The binder covers a largely helical patch on its target, a methylated-DNA-[protein]-cysteine S-methyltransferase DNA binding domain-containing protein. The patch spans an early helix, a second helix with the turn that follows it, and a loop near the C-terminus. The binder is a nanobody, numbered sequentially along its chain. All structures and outcomes here are computed, and none has been measured in an experiment.

Target sequence: MEQGTFTDQVYQVVARIPYGRVATYGQIAFFIGAPRSARQVGNALSHTPSFLSLPCHRVVNRLGRTAPGWTEQRRLLEGEGVSFRENGTVDLARSLWRPEE

Starting nanobody: QVQLQESGGGLVQPGGSLRLSCTASESIKSIVIMGWYRQISGKERELVARISYIIDKIDYSDSVKGRFTITRDNTKNTVYLQMNSLKRGDTAVYYCNAQLWIRGVESEIWGQGTQVTVSS

At the outset, the nanobody's CDR2 loop lies against target Gln9, Gln12, Val13 and Arg16 on the early helix and reaches Phe31, Ile32 and Gly33. CDR1 and CDR3 share the target's aromatic pair, Phe30 and Phe31, and both extend to its C-terminal loop. Each mutant is built on the running best and compared with it, and mutations are always in the nanobody.

The first mutant has glycine in place of Ser52, threonine in place of Ile54 and methionine in place of Leu100. Computed binding drops sharply. No reliable pose emerges, so the new contacts are unknown. Of the original residues, Ile54 did the most, resting on target Phe31 and hydrogen bonding through its backbone to target Arg16. Threonine offers less nonpolar surface, a plausible cost, though the three mutations cannot be separated.

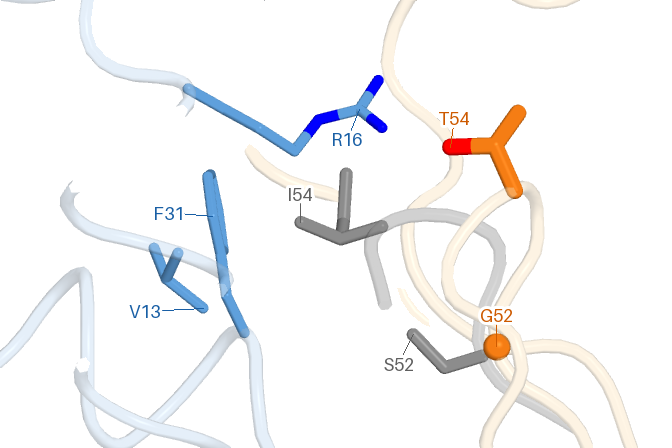
Thr54 and Gly52 laid onto the earlier pose near target Val13, Arg16 and Phe31, with old side chains gray, new ones orange and target residues blue. Throughout, dashed lines are the polar contacts of just the one model drawn; the description keeps to bonds found in a majority of the models.

Next come arginine in place of Lys57, phenylalanine in place of Trp101 and threonine in place of Ser107. This mutant is predicted to bind better. In CDR3, Phe101 keeps the tryptophan's contacts with target Gln27, Phe30 and Phe31 and adds Leu96 and Pro99, suggesting that the smaller ring fits better between helix and loop. Arg57 gains a hydrogen bond to target Gln9, and Thr107 grazes target Phe30, while binder Arg103 leaves target Arg98. Credit belongs to the set, which becomes the running best.

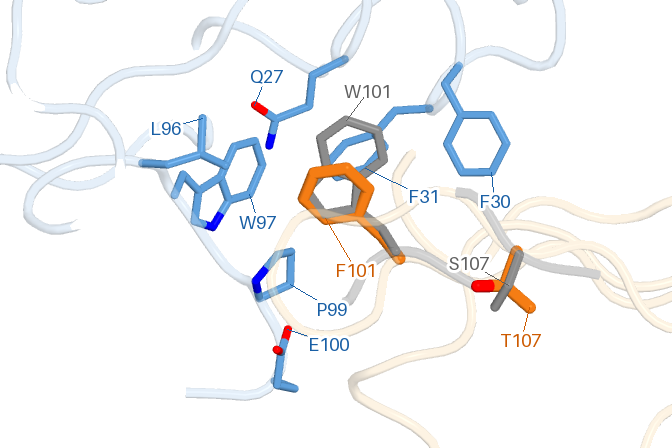
Phe101 and Thr107 with target Gln27, Phe30, Phe31, Leu96 and Pro99.

With lysine in place of Arg57 and aspartate in place of Gly104, the calculation strongly disfavors the mutant. Lys57 loses the hydrogen bond to target Gln9, but Asp104 settles against target Leu96 and forms a salt bridge with Arg98. The contacts hardly explain so large a loss. Perhaps CDR3 needs glycine's backbone freedom, and an added salt bridge evidently guarantees nothing.

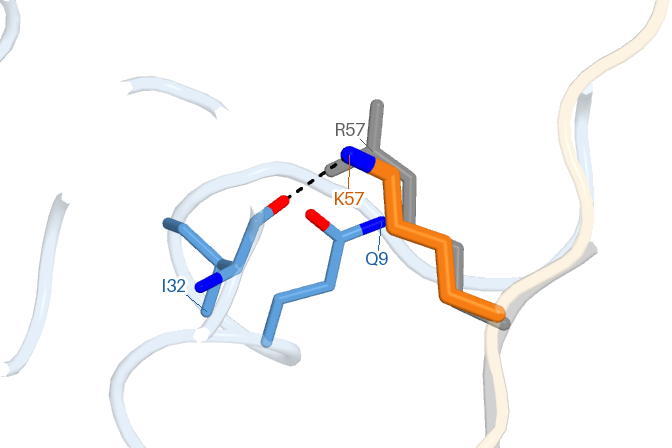
Lysine in place of Arg57, with target Gln9 and Ile32.

Tyrosine in place of Phe101, together with methionine in place of Arg103, underperforms in silico. Met103 preserves the backbone hydrogen bond to target Glu100, but Tyr101 no longer reaches target Leu96, where its hydroxyl may be unwelcome. CDR2 also loses contacts: Ile55 leaves target Ile32, and Arg57 gives up its hydrogen bonds to target Gln9 and the Ile32 backbone.

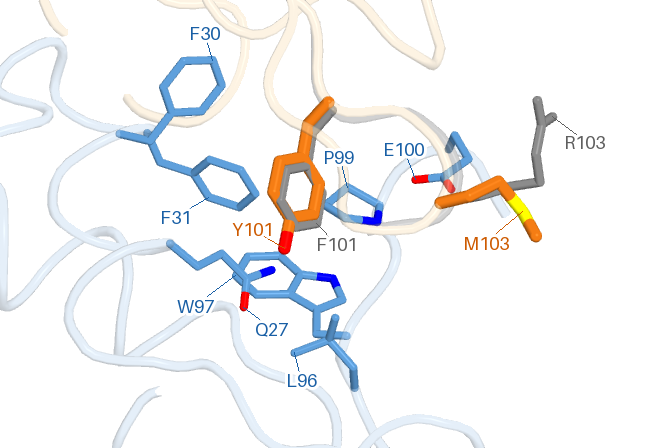
Tyr101 and Met103 with target Phe30, Phe31, Leu96, Pro99 and Glu100.

Another mutant carries glycine in place of Ser30, leucine in place of Ile33 and serine in place of Ile54. It is predicted to bind much worse. The two CDR1 positions were peripheral and remain so, and Ser54 still meets target Arg16 and Phe31. Binder Gln99 loses target Phe30. These modest shifts leave the drop unexplained, although serine presumably covers an aromatic ring less well than isoleucine.

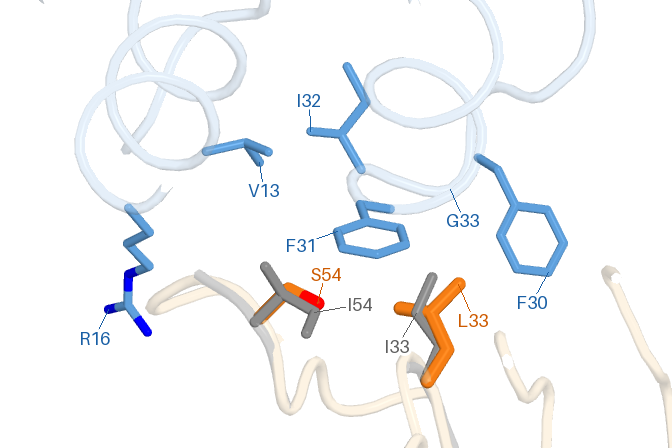
Ser54 and Leu33 with target Val13, Arg16, Phe30, Phe31 and Ile32.

Lysine in place of Gln99 and arginine in place of Ile102 are tried together, and computed binding goes up. Lys99 lies on target Phe30 as glutamine did, and Arg102 only brushes target Glu100. Positive charge may suit the nearby ring and carboxylate, but no salt bridge appears. Binder Ile54 gains target Pro99, while Ile55 loses target Ile32, and the hydrogen bonds from Asp56 to target Gln12 and from Arg57 to target Gln9 disappear. Both mutations join the running best.

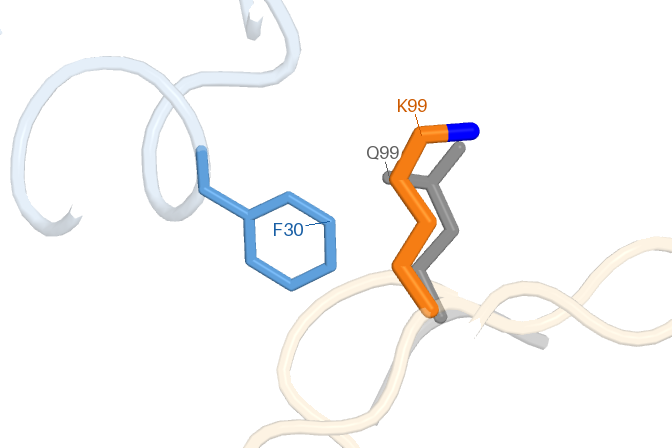
Lysine in place of Gln99, beside target Phe30.

Leucine in place of Arg50, paired with leucine in place of Phe101, is computed to be highly unfavorable. The complex cannot be modelled with confidence. Arg50 had donated a hydrogen bond to the backbone of target Gly33, which leucine's side chain cannot do, and Phe101 had set a flat ring against target Phe30 and Phe31. Either loss could be responsible.

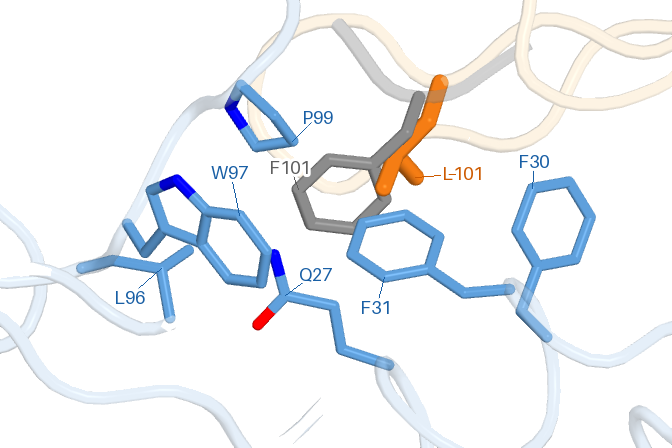
Leucine in place of Phe101, with target Gln27, Phe30, Phe31, Leu96 and Pro99.

Proline in place of Val32 is tested alone, and computed binding falls steeply. The valine, in CDR1, sat on target Phe30 and Phe31, whereas the mutant finds no dependable pose. Proline removes a backbone NH and restricts the chain, so it may distort the loop as well as change the shape presented to the rings.

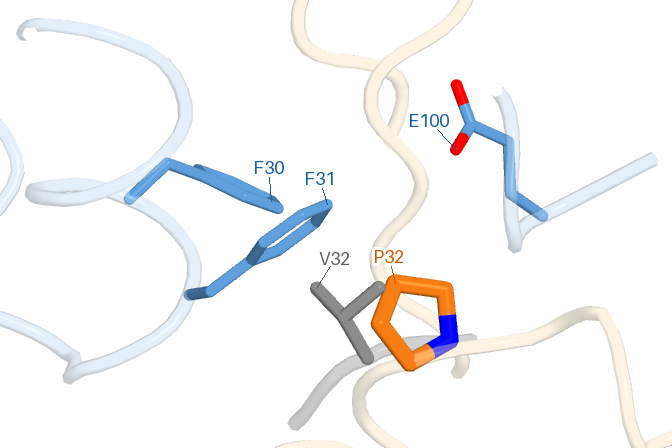
Proline in place of Val32, with target Phe30, Phe31 and Glu100.

The following mutant combines isoleucine in place of Val32, glycine in place of Leu100 and proline in place of Gly104. It underperforms badly in silico. Its placement on the target is uncertain. Isoleucine adds a carbon where valine met target Phe30 and Phe31. The other two positions made only glancing contact, but adding and removing glycines could reshape CDR3, so the cause stays open.

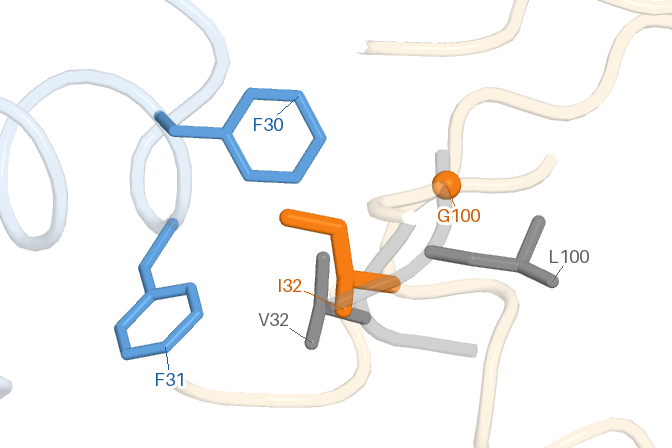
Ile32 and Gly100 of the binder, with target Phe30 and Phe31.

With just leucine in place of Val32, the nanobody is predicted to bind far worse. Again there is no trustworthy pose. Leucine is as nonpolar as the valine but longer and branched farther out. Taken with the proline and isoleucine mutants, this suggests that the spot beside target Phe30 and Phe31 demands a particular size and shape.

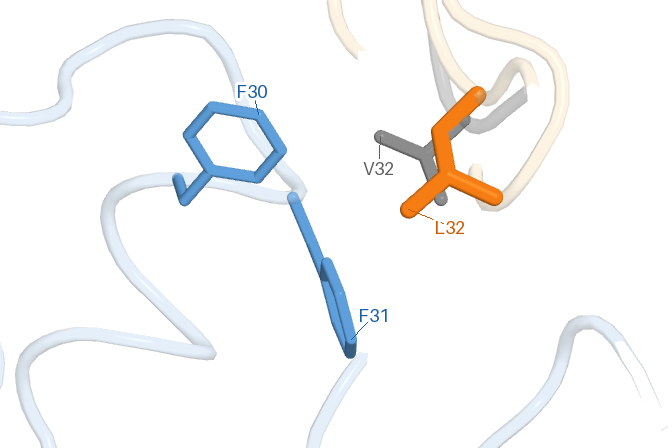
Leucine in place of Val32, with target Phe30 and Phe31.

Methionine in place of Ile54, threonine in place of Arg57 and leucine in place of Phe101 make a mutant that the calculation heavily disfavors. No convincing complex forms in the model. Ile54 had been touching target Phe31, Trp97 and Pro99, Arg57 had rested on target Gln9, and Phe101 had spanned helix and loop. Altering two well-connected hydrophobic residues at once may be too much.

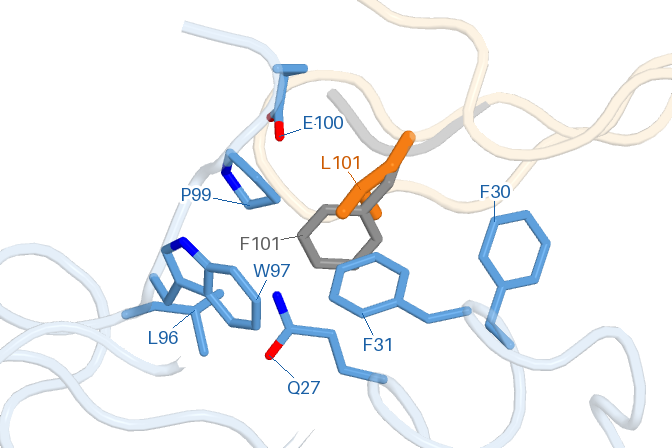
Leucine in place of Phe101, amid target Gln27, Phe30, Phe31, Leu96 and Pro99.

Leucine in place of Arg50 returns, now with glutamine in place of Ile55 and isoleucine in place of Lys99. Computed binding goes far down. The pose is unresolved, leaving only the old contacts as a guide. Ile55 had lain along target Gln9, Gln12, Val13 and Arg16, a stretch that a polar amide may fit poorly. The mutant also forfeits Arg50's bond to target Gly33 and changes the residue over target Phe30.

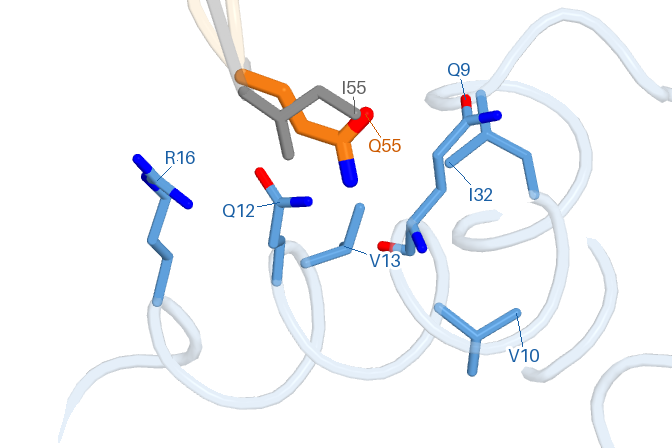
Glutamine in place of Ile55, laid onto the earlier pose by target Gln9, Gln12, Val13 and Arg16.

Leucine in place of Ser52, a single CDR2 mutation, outperforms the running best in silico. Serine only skimmed target Phe31, whereas leucine reaches target Ile32 and packs against it. Binder Ile54 also gains target Val13. The likely explanation is that a larger nonpolar side chain fills unused space beside a hydrophobic residue. Leu52 is carried forward.

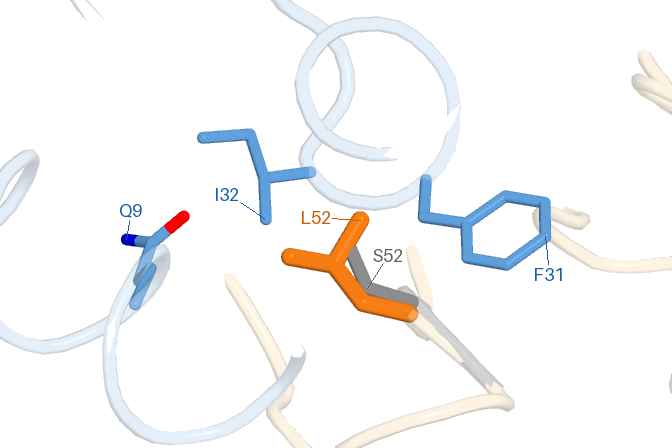
Leucine in place of Ser52, with target Gln9, Phe31 and Ile32.

Glycine in place of Ile55 is computed to be very unfavorable. The isoleucine's packing on target Gln9, Gln12 and Val13 gives way to faint contact with Gln12 and Arg16. Since nothing else is mutated, the loss belongs to this position, probably because the face of the early helix is left uncovered.

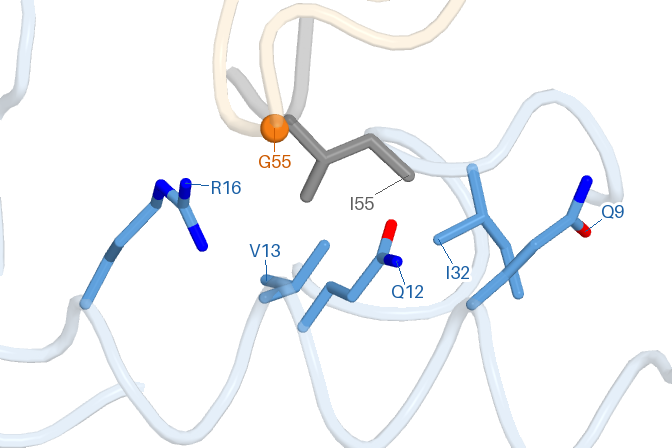
Glycine in place of Ile55, with target Gln9, Gln12, Val13 and Arg16.

Serine in place of Arg57 and leucine in place of Lys99 leave computed binding about level. Ser57 mostly withdraws from target Gln9, but binder Asp59 picks up a hydrogen bond to it, and binder Ile33 gains target Ile32. Leu99 still covers target Phe30. Neither positive charge seems essential, though compensation is possible. The running best is unchanged.

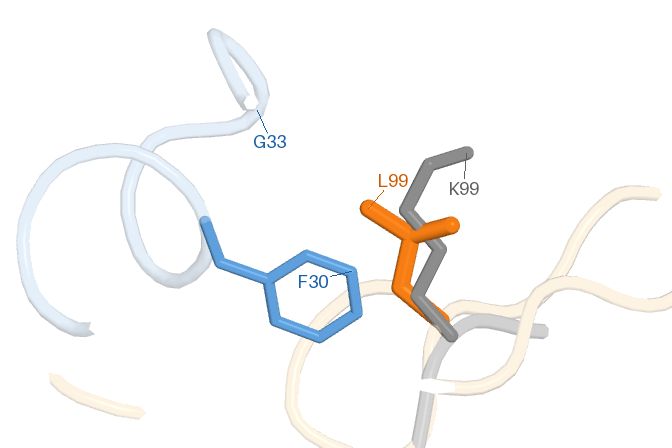
Leucine in place of Lys99, with target Phe30 and Gly33.

Given phenylalanine in place of Ile55 and methionine in place of Gly104, the nanobody is predicted to bind much worse. The model cannot settle on a pose. A ring may be too bulky where isoleucine met target Gln9, Gln12 and Val13. Alternatively, methionine may disturb CDR3 where glycine just brushed target Leu96.

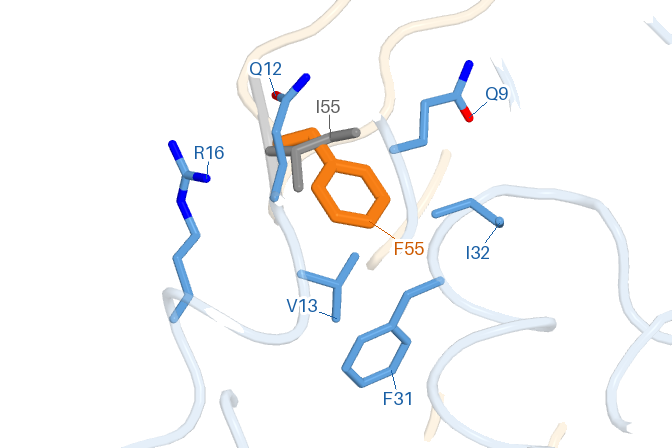
Phenylalanine in place of Ile55, laid onto the earlier pose near target Gln9, Gln12, Val13 and Arg16.

A further mutant has tyrosine in place of Arg57, leucine in place of Phe101 and proline in place of Glu106. The calculation disfavors it by a wide margin. Leu101 keeps target Phe30 and Phe31 and gains Glu100, but loses Gln27, Leu96 and Pro99. The backbone hydrogen bond to target Glu100 passes from binder Arg103 to Gly104, hinting at a shifted CDR3. Pro106 stays on target Phe30, and Tyr57 scarcely meets target Gln9. The missing ring is a reasonable suspect, though not an isolated one.

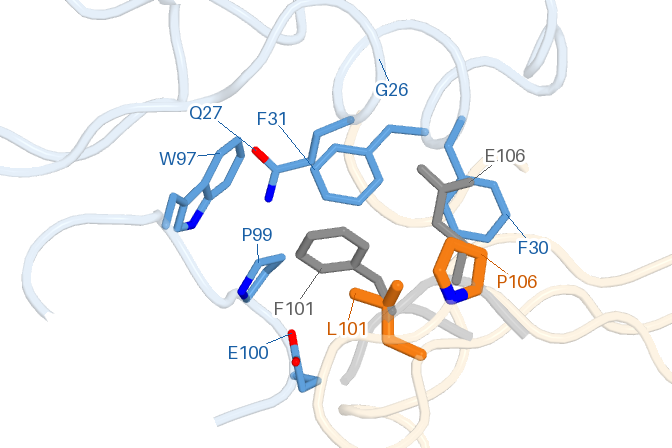
Leu101 and Pro106 with target Gln27, Phe30, Phe31, Pro99 and Glu100.

Valine in place of Leu100 makes little difference to computed binding. Both side chains merely graze target Phe30, which probably explains the tolerance, although binder Phe101 loses its contact with target Leu96. The running best keeps its leucine.

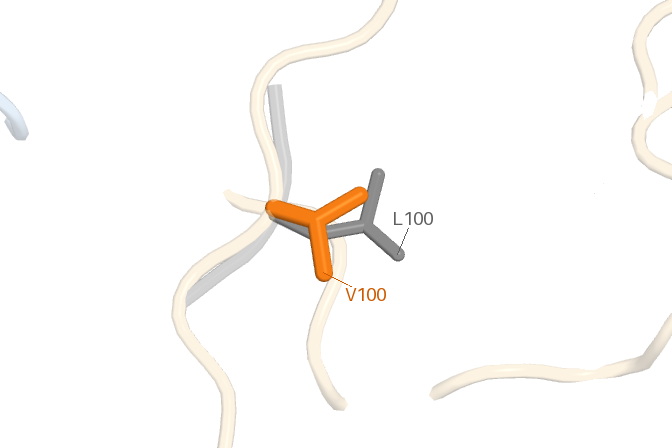
Valine in place of Leu100, with no target residue close enough to be drawn.

With leucine in place of Arg57, the computed outcome is essentially unchanged. Leucine maintains the packing on target Gln9 and adds Gln3. This position appears able to do without a charge or a side-chain hydrogen bond, but the mutation brings no clear gain and is not kept.

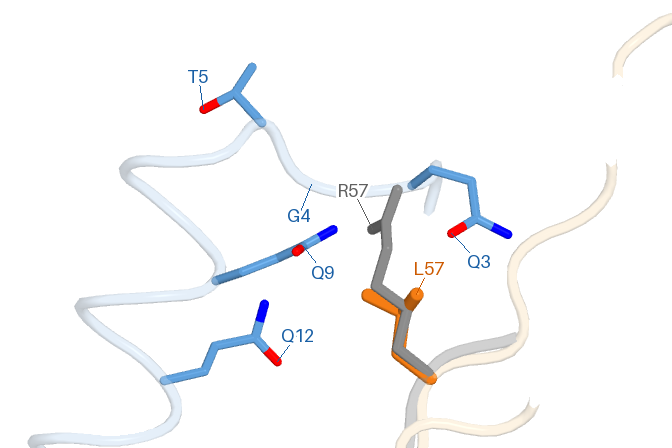
Leucine in place of Arg57, with target Gln3, Thr5, Gln9 and Gln12.

The best design overall carries Leu52, Arg57, Lys99, Phe101, Arg102 and Thr107. It has a confidently modelled interface and is predicted to bind far better than the starting nanobody.

Final nanobody: QVQLQESGGGLVQPGGSLRLSCTASESIKSIVIMGWYRQISGKERELVARILYIIDRIDYSDSVKGRFTITRDNTKNTVYLQMNSLKRGDTAVYYCNAKLFRRGVETEIWGQGTQVTVSS

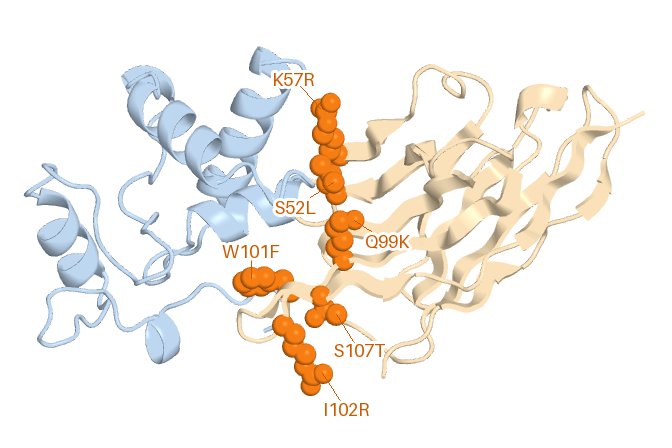
The whole final complex, with the target pale blue, the binder pale orange and the side chains that differ from the start as orange spheres.

For this target, the predictions favor closely fitted nonpolar side chains around its Phe30, Phe31 and Ile32 and along its early helix. Single mutations give the firmest guidance: the binder does best with valine at 32 against the aromatic pair, leucine at 52 against target Ile32, and isoleucine at 55 across target Gln9, Gln12 and Val13. Combined mutations also point to binder Ile54, which links target Val13 and Phe31 to the C-terminal loop, and to Phe101, whose ring reaches from the aromatic pair to target Leu96 and Pro99. Binder Arg50 and Gly104 are worth keeping, though neither is tested alone, while positions 57, 99 and 100 allow some variety.

The calculations argue against enlarging or stiffening binder position 32, stripping the side chain from 55 and, less certainly, making 54 or 55 polar or trading the ring at 101 for leucine. Extra hydrophobic bulk is favored only where there seems to be room for it, and a new salt bridge is not in itself a sign of better predicted binding.